# Mutations in a minibinder against an MmcQ-like protein

The target was an MmcQ-like protein from Bacteroidota.

Target sequence: MDIESLREYCLSFPQTSECFPFDETTLVFKVAGKMFLYTDISNSTETWANVKCDPELAIELREKYPTVLPGYHANKKYWNTIQYSRVKDSLFKEWIRHSYLEVIKKLPRIQQEKILHQFEEMDNKK

Starting minibinder sequence: NQRRALTEEEIERVMRQMETLDDDEAYLLMMLAIRRQRRAGAPRAARRRLKRHTPDLFRRRRAAQ

The predicted pose of the binder on its target:
């Protein structure tokens, strides 16, 4: 998966945005103002992205996949680092989708329900 | 130029910005600022100021040999 495909996929979800909030090379994707994925676009050959994950699943993924590492400089209970150029696109998309859903889980209930409703509508119309 | 160390004023702005962000964003901002200071060869004292939201994430593993 390349950076353009990653960008398109992240932005396909409801209420997402992209930004470079801290420098010109750290690309951040947010849902309702909360990060669910970030990556460094300065290295085209060694591609890494941080994604949020259910804590139990995060441990399982690290054990199963050599391309999944504890989140670097992040809360390692909830974040994994993914070498996504070495992962099947379909599998990485599952982990992106999982991260998005994990982040919205922490939003206020009303906002969470609104976003999930939009998300289900998009899936039903595809 | 792009890799120059952050000035004291820029460090202060980073620290103030971290106070307004959620924990995940604050941690990312801190790590990026520390990385920039390290790449620029800044003194350790300047890097320590940026560690406001550092739990013991870099604590050495006891199981390492």
């Amino acid at each position: 998966m390349d950076i353009e495909s990653l960008r398109e996929y992240c932005l396909s979800f409801p209420q997402t945005s992209e930004c470079f909030p801290f420098d010109e090379t750290t690309l951040v994707f947010k849902v309702a103002g909360k990060m669910f994925l970030y990556t460094d676009i300065s290295n085209s050959t060694e591609t890494w992205a941080n994604v949020k994950c259910d804590p139990e699943l995060a441990i399982e993924l690290r054990e199963k996949y050599p391309t999944v590492l504890p989140g670097y400089h992040a809360n390692k209970k909830y974040w994994n680092t993914i070498q996504y150029s070495r992962v099947k696109d379909s599998l990485f998309k599952e982990w992106i989708r999982h991260s998005y859903l994990e982040v919205i889980k922490k939003l206020p209930r009303i906002q969470q329900e609104k976003i999930l409703h939009q998300f289900e509508e998009m899936d039903n119309k595809k | 130029n792009q890799r120059r160390a952050l000035t004291e004023e820029e460090i202060e702005r980073v620290m103030r910005q971290m106070e307004t962000l959620d924990d995940d964003e604050a941690y990312l901002l801190m790590m990026l600022a520390i990385r920039r200071q390290r790449r620029a060869g800044a003194p350790r004292a300047a890097r320590r100021r940026l560690k406001r939201h550092t739990p013991d994430l870099f604590r050495r593993r006891r199981a390492a040999q």

All structures and changes in binding described here were predicted by computation, and none was measured in the laboratory.

## Helix 2 and the loop before it

Following Asp24Asn, Leu28Phe and Leu57Met, the first candidate showed greatly impaired predicted binding relative to the starting design. In binder helix 2, Asp24 had formed a salt bridge with target Lys52 and a hydrogen bond to target Trp79, while Leu28 had rested against target Phe22, Met35 and Tyr38. Leu57, in helix 3, had no stable target contact. The candidate could not be placed reliably on the target, so the lost charge and the bulkier ring were only possible causes.

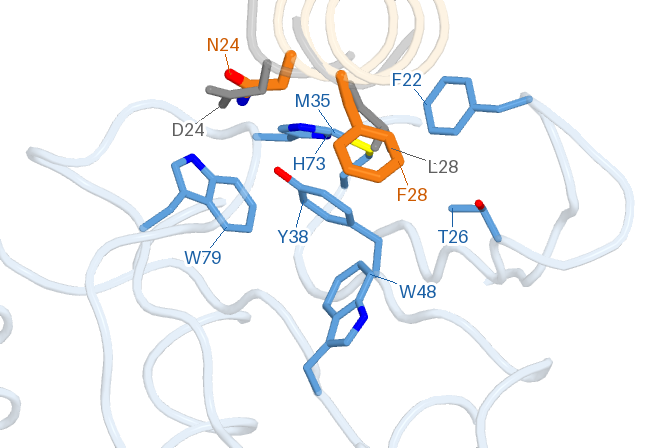
Leu28Phe and Asp24Asn near target Phe22, Met35, Tyr38 and Trp79, with old side chains in gray, new ones in orange and target residues in blue. Only one of the repeated predictions is pictured each time, with dashes for its possible hydrogen bonds; the text counts only contacts that most of the models share.

Introducing Arg35Asp into the starting design was predicted to lower binding. Arg35, farther along helix 2, had formed a salt bridge with target Asp40, and the mutant had no dependable binding geometry. Reversing the charge near an acidic residue, with no other change to the binder, plausibly replaced attraction with repulsion.

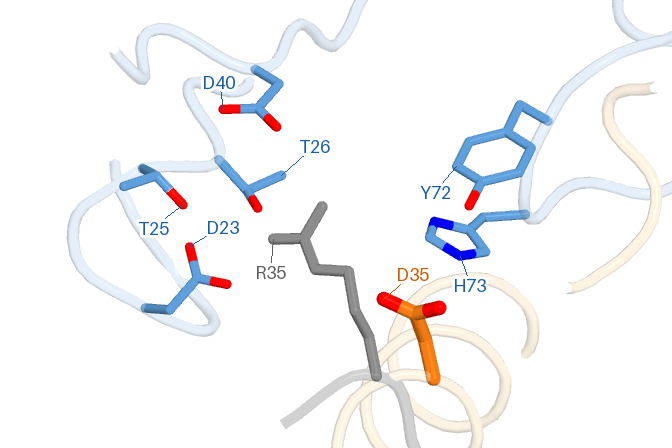
Arg35Asp with target Asp23, Asp40, Tyr72 and His73.

For Asp22Ser, Glu25Ile and Met31Leu together, the predicted binding outlook was strongly negative. Binder Asp22, in the loop before helix 2, had paired with target Lys34. Glu25 had paired with target Lys30 and lain against target Met35, and Met31 had touched target His73. No trustworthy complex emerged. Removing the acidic partners of the lysines was a reasonable explanation, although the mutations could not be judged separately.

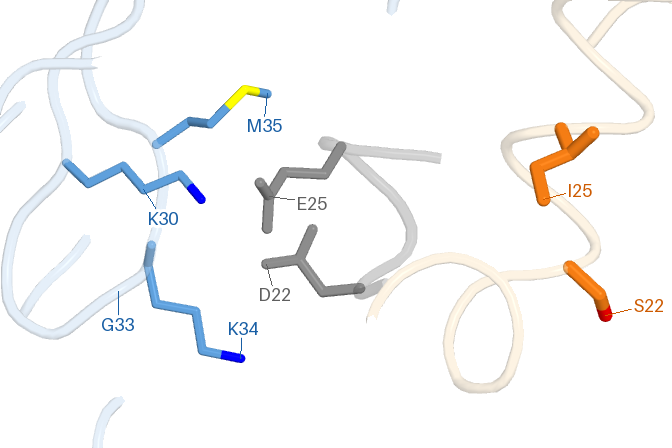
Glu25Ile and Asp22Ser, overlaid on the earlier design's pose, with target Lys30, Lys34 and Met35.

The combination of Asp22Gln, Leu32Ser and Leu57Tyr strongly disfavored predicted binding. Glutamine could not preserve the salt bridge to target Lys34, and a small, polar serine offered little of the surface with which Leu32 had met target Phe22 and Thr26. Position 57 had no steady partner to lose. The new contacts were uncertain, as was each mutation's share in the decline.

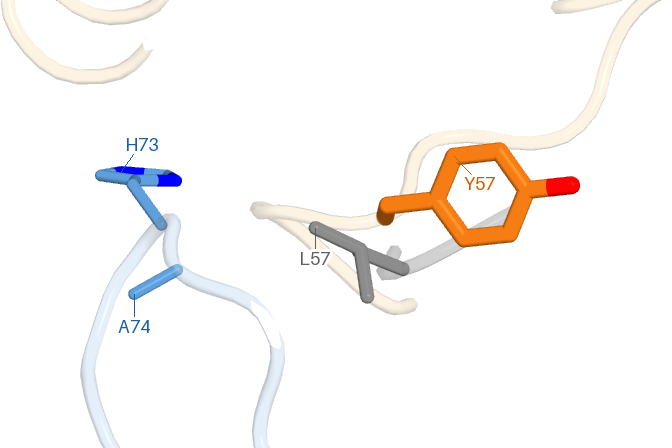
Leu57Tyr, overlaid on the earlier design's pose, with target His73 and Ala74.

## The binder aspartates at positions 22 and 24

Following Asp24Phe alone, the complex showed severely impaired binding in the prediction. The aspartate had paired with target Lys52 and had both hydrogen-bonded to and packed against target Trp79, each on a strand. Phenylalanine might in principle stack with tryptophan, but it supplies neither a charge nor a comparable hydrogen bond. Although the mutant's orientation was unresolved, the result suggested that this site depended on polar interactions.

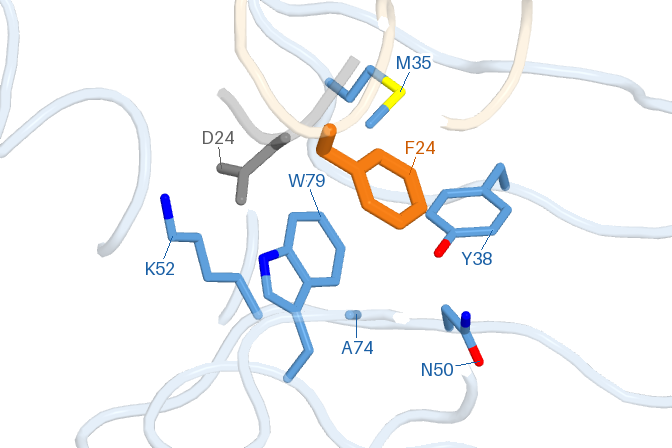
Asp24Phe, overlaid on the earlier design's pose, with target Asn50, Lys52 and Trp79.

Introducing Asp24Tyr, Met31Trp and Leu57Ile lowered predicted binding sharply. This candidate again removed the carboxylate facing target Lys52 and Trp79, and it also enlarged the side chain beside target His73. It gave no reliable complex. The outcome was consistent with a need for aspartate at position 24, though the accompanying mutations may have contributed.

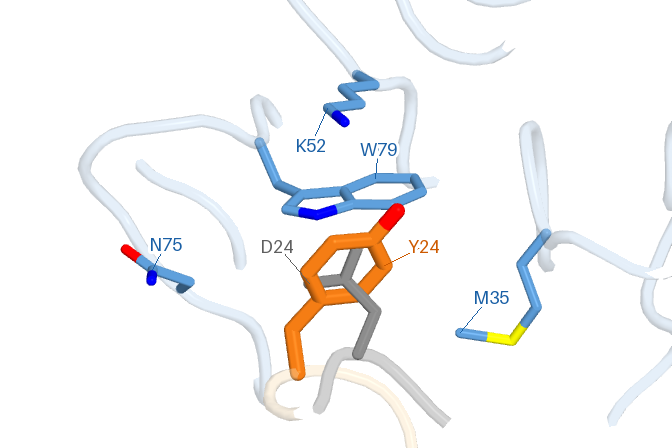
Asp24Tyr with target Met35, Lys52, Asn75 and Trp79.

With Asp22Leu, the computed outlook for binding was very poor. Leucine is branched like aspartate but uncharged, so it could not maintain the salt bridge to target Lys34, and the binder's placement became uncertain. This single mutation, read alongside the serine and glutamine candidates, suggested that the loop needed its negative charge.

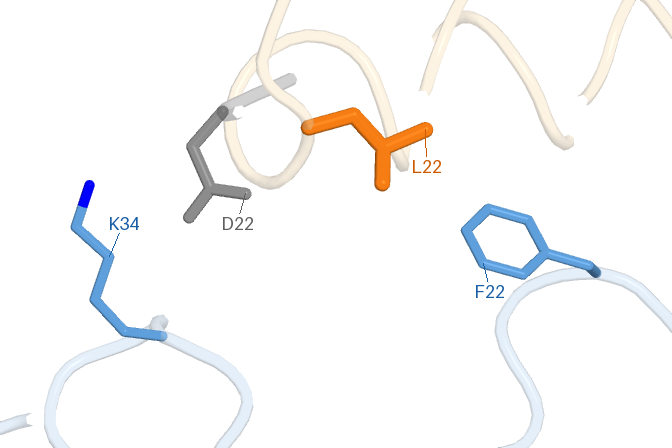
Asp22Leu, overlaid on the earlier design's pose, with target Phe22 and Lys34.

## The surface around target Phe22

Gln17Phe, in helix 1 at the margin of the binding region, disfavored predicted binding. The glutamine had only grazed Pro21 and Phe22 in a target loop. An aromatic ring might have extended the nonpolar contact there, but no well-defined complex was obtained. The slight original contacts did not explain the loss.

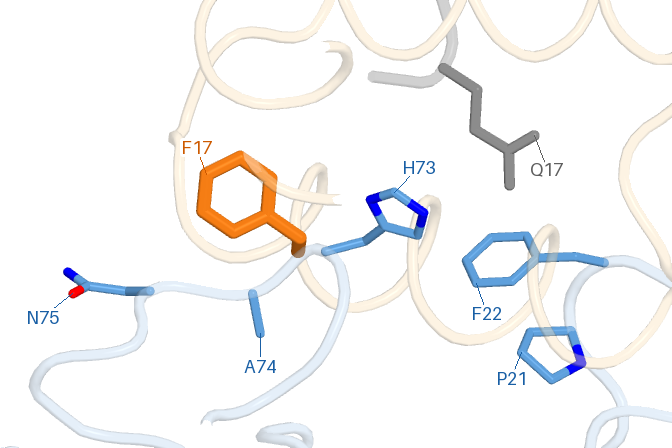
Gln17Phe, overlaid on the earlier design's pose, with target Pro21, Phe22 and His73.

Following Glu25Phe, Leu28Ala and Phe58Asp, modelled binding was greatly impaired. The first mutation removed the partner of target Lys30, and the second shortened the side chain that had reached target Phe22, Met35 and Tyr38. Phe58, in helix 3, had made no persistent target contact, although a charge there could have disturbed the binder's own fold. Without a credible bound structure, these possibilities remained open.

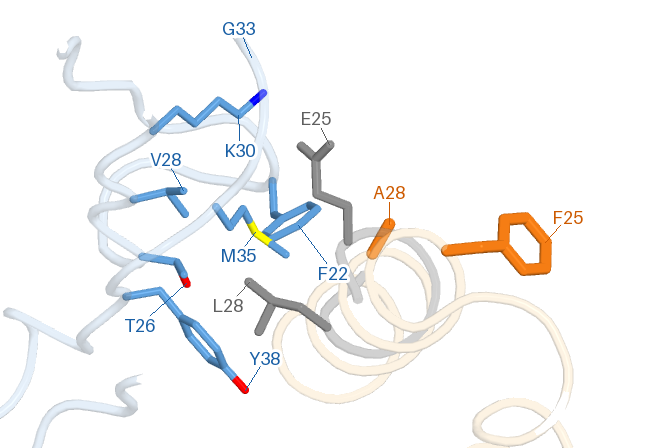
Leu28Ala and Glu25Phe with target Phe22, Lys30, Met35 and Tyr38.

Introducing Leu29Met, Met31Tyr and Leu32Ile was predicted to reduce binding substantially. Both leucines had lain against target Phe22, with Leu32 also reaching target Thr26, while Met31 had faced target His73. The candidate adopted no convincing position on the target. Because the leucine replacements remained nonpolar, the result raised the possibility that shape mattered around Phe22, but it isolated no single mutation.

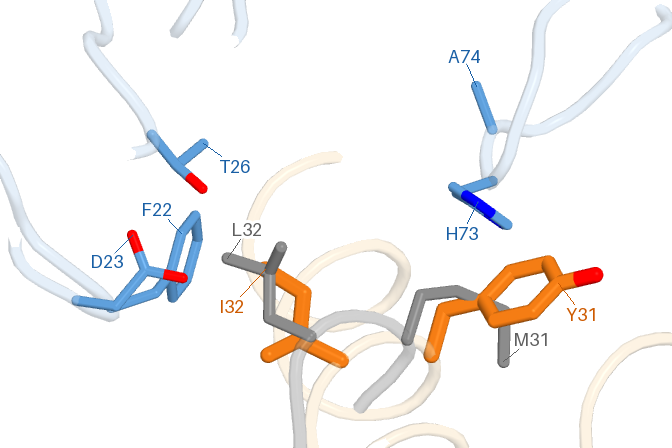
Leu32Ile and Met31Tyr with target Phe22, Thr26 and His73.

For Leu28Ala alone, the predicted binding outlook was strongly negative. Leu28 had bridged target Phe22, on a loop, and target Met35 and Tyr38, on the strand surface. The mutant's contacts could not be established, but alanine's methyl group probably left this hydrophobic patch underfilled. A loss of this size could by itself have accounted for the earlier candidate containing Leu28Ala.

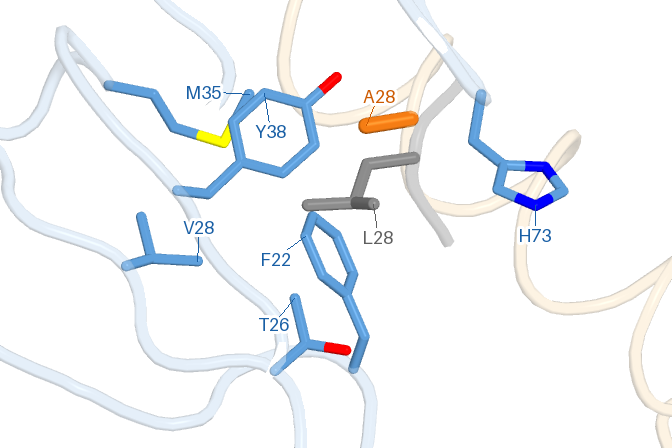
Leu28Ala with target Phe22, Val28, Met35 and Tyr38.

Leu29Phe and Arg35Lys within the binding region, together with Phe58Gln, strongly disfavored modelled binding. Phenylalanine added bulk where Leu29 had met target Phe22. Lysine kept the positive charge that had paired with target Asp40 but altered its reach, and glutamine replaced an aromatic residue in helix 3. No dependable arrangement was found, and the cause could not be assigned.

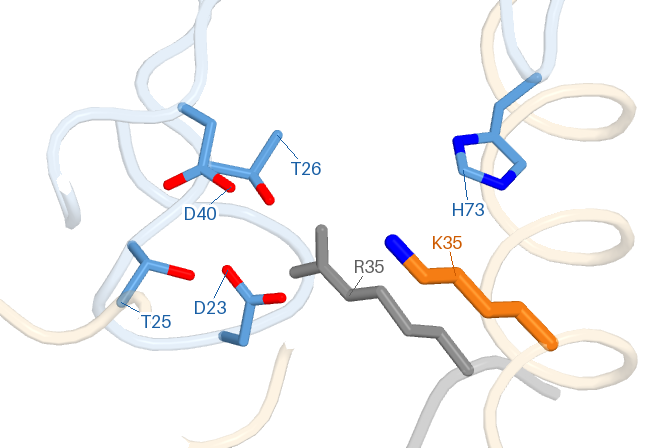
Arg35Lys with target Asp23, Thr26 and Asp40.

Following Gln17Met, Leu28Met and Leu32Tyr, the complex showed much weaker predicted binding, and the starting sequence remained the best design so far. Both leucines had packed against target Phe22, which Gln17 had merely brushed. A flexible methionine at position 28 or a large tyrosine at position 32 may have fitted this surface less well, although the model was too uncertain to show it.

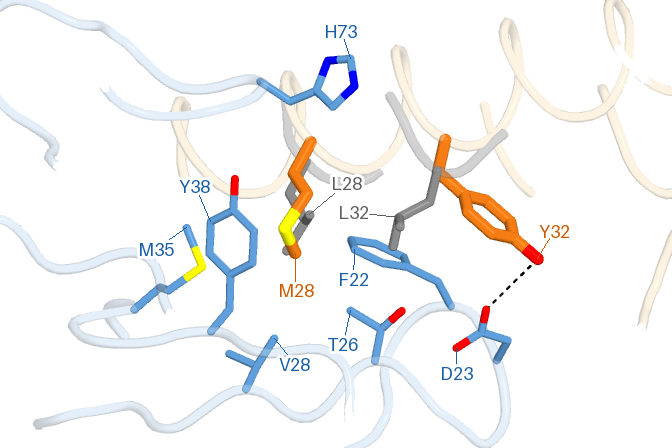
Leu28Met and Leu32Tyr with target Phe22, Thr26, Met35 and Tyr38.

## Binder positions 31 and 35

Introducing Met31Tyr alone raised predicted binding, and this candidate became the best design so far. Tyrosine lay against target His73, as methionine had, and its flat ring may have suited the imidazole better. Contacts also appeared elsewhere on helix 2, between binder Tyr27 and target Asn75 and between binder Leu28 and target Thr26, suggesting a closer seating of the helix. The earlier loss with Met31Tyr therefore probably arose from the accompanying Leu29Met, Leu32Ile or both.

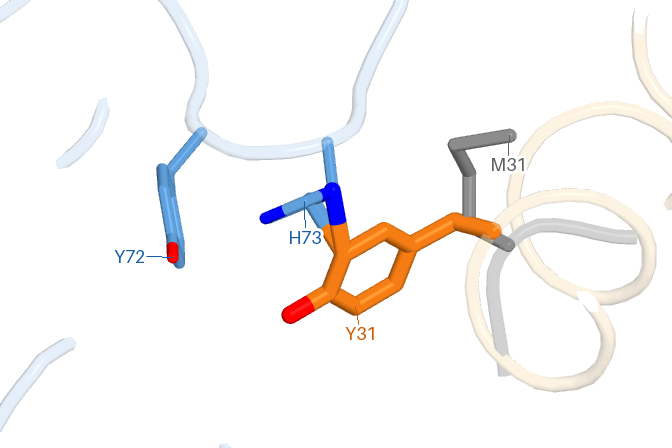
Met31Tyr with target Tyr72 and His73.

For Gln2Arg, Leu28Phe and Tyr31Met, made in the Tyr31 design, the computed binding outlook was strongly negative. Gln2, near the binder's amino terminus, had only skimmed target Thr25. The other mutations undid the tyrosine beside target His73 and enlarged the residue seated among target Phe22, Thr26, Met35 and Tyr38. As with the first candidate carrying Leu28Phe, no reliable complex resulted, which suggested crowding without establishing it.

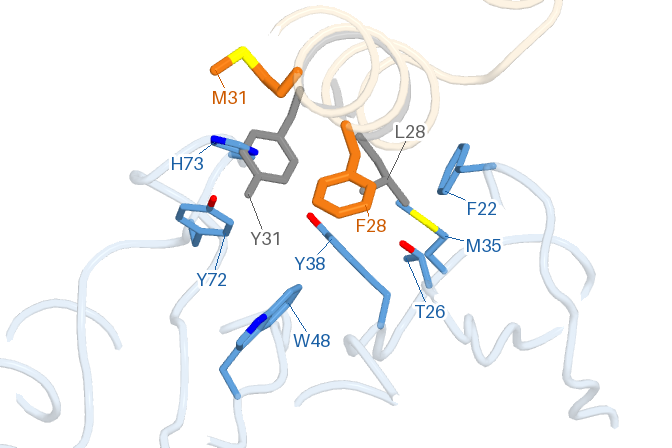
Leu28Phe and Tyr31Met with target Phe22, Met35, Tyr38 and His73.

Arg35Asp, within the binding region of the Tyr31 design, strongly disfavored predicted binding. In this background Arg35 had formed salt bridges with target Asp23 as well as Asp40, which may explain why the penalty exceeded that in the starting design. The mutant's position was again unresolved, and the Tyr31 design was retained.

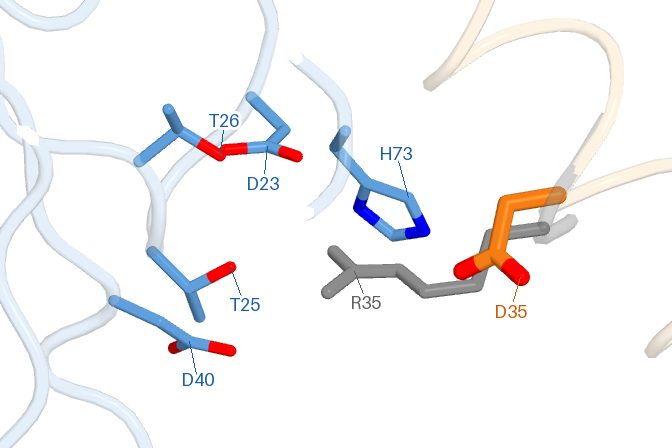
Arg35Asp with target Asp23, Thr25, Thr26 and Asp40.

Following Gln2Arg, Arg35Asp and Pro55Arg, the complex showed greatly improved predicted binding, and all three mutations were kept alongside Tyr31. Asp35 lacked the former salt bridges to target Asp23 and Asp40 and only lightly touched target Tyr72 and His73. Neither Arg2 nor Arg55 held a stable target contact, and binder Leu32 lost its contact with target Thr26. The contacts thus did not explain the gain.

Comparison with the preceding candidate showed that Gln2Arg, Pro55Arg or both had made the difference. The added arginines restored the net charge removed by Arg35Asp, and replacing proline may have stabilized helix 3. Both explanations were inferences, and whether Asp35 itself helped was unknown.

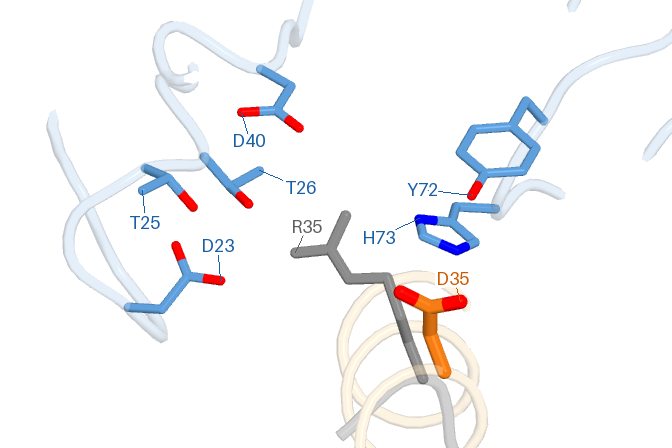
Arg35Asp with target Asp23, Asp40, Tyr72 and His73.

## The interface as a whole

The best design overall carried Gln2Arg, Met31Tyr, Arg35Asp and Pro55Arg. Its interface was modelled with confidence, and its predicted binding was far better than that of the starting design.

Final minibinder sequence: NRRRALTEEEIERVMRQMETLDDDEAYLLMYLAIDRQRRAGAPRAARRRLKRHTRDLFRRRRAAQ

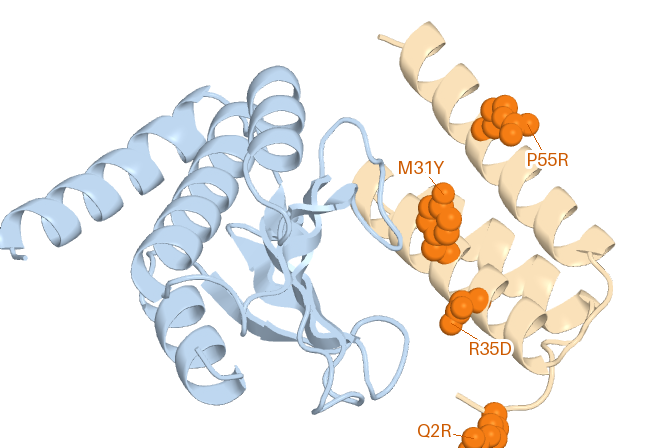
The whole final complex, with the target in pale blue, the binder in pale orange and side chains that differ from the start as orange spheres.

The predictions favored a binder that met this target with helix 2 and the preceding loop, using an acidic cluster beside a nonpolar face. Binder Asp22, Asp24 and Glu25 paired with target Lys34, Lys52 and Lys30, respectively, and Asp24 also hydrogen-bonded to target Trp79. Every candidate that neutralized one of these acids fared far worse, although only positions 22 and 24 were tested alone.

On the nonpolar face, the predictions favored leucine at position 28, against target Phe22, Thr26, Met35 and Tyr38, with binder Leu21, Leu29 and Leu32 also gathered around Phe22. Alanine at position 28 was clearly disfavored, whereas other replacements at positions 28, 29 and 32 lost ground in combinations and were never isolated. Tyrosine was preferred to methionine at position 31, against target His73, while binder Tyr27 covered target Ala74 and Asn75.

At the margins, the predictions argued against phenylalanine at position 17 and against reversing the charge at position 35 on its own. A design with Asp35 was favored only when it also carried arginines at positions 2 and 55, with the acidic cluster and the leucines left in place.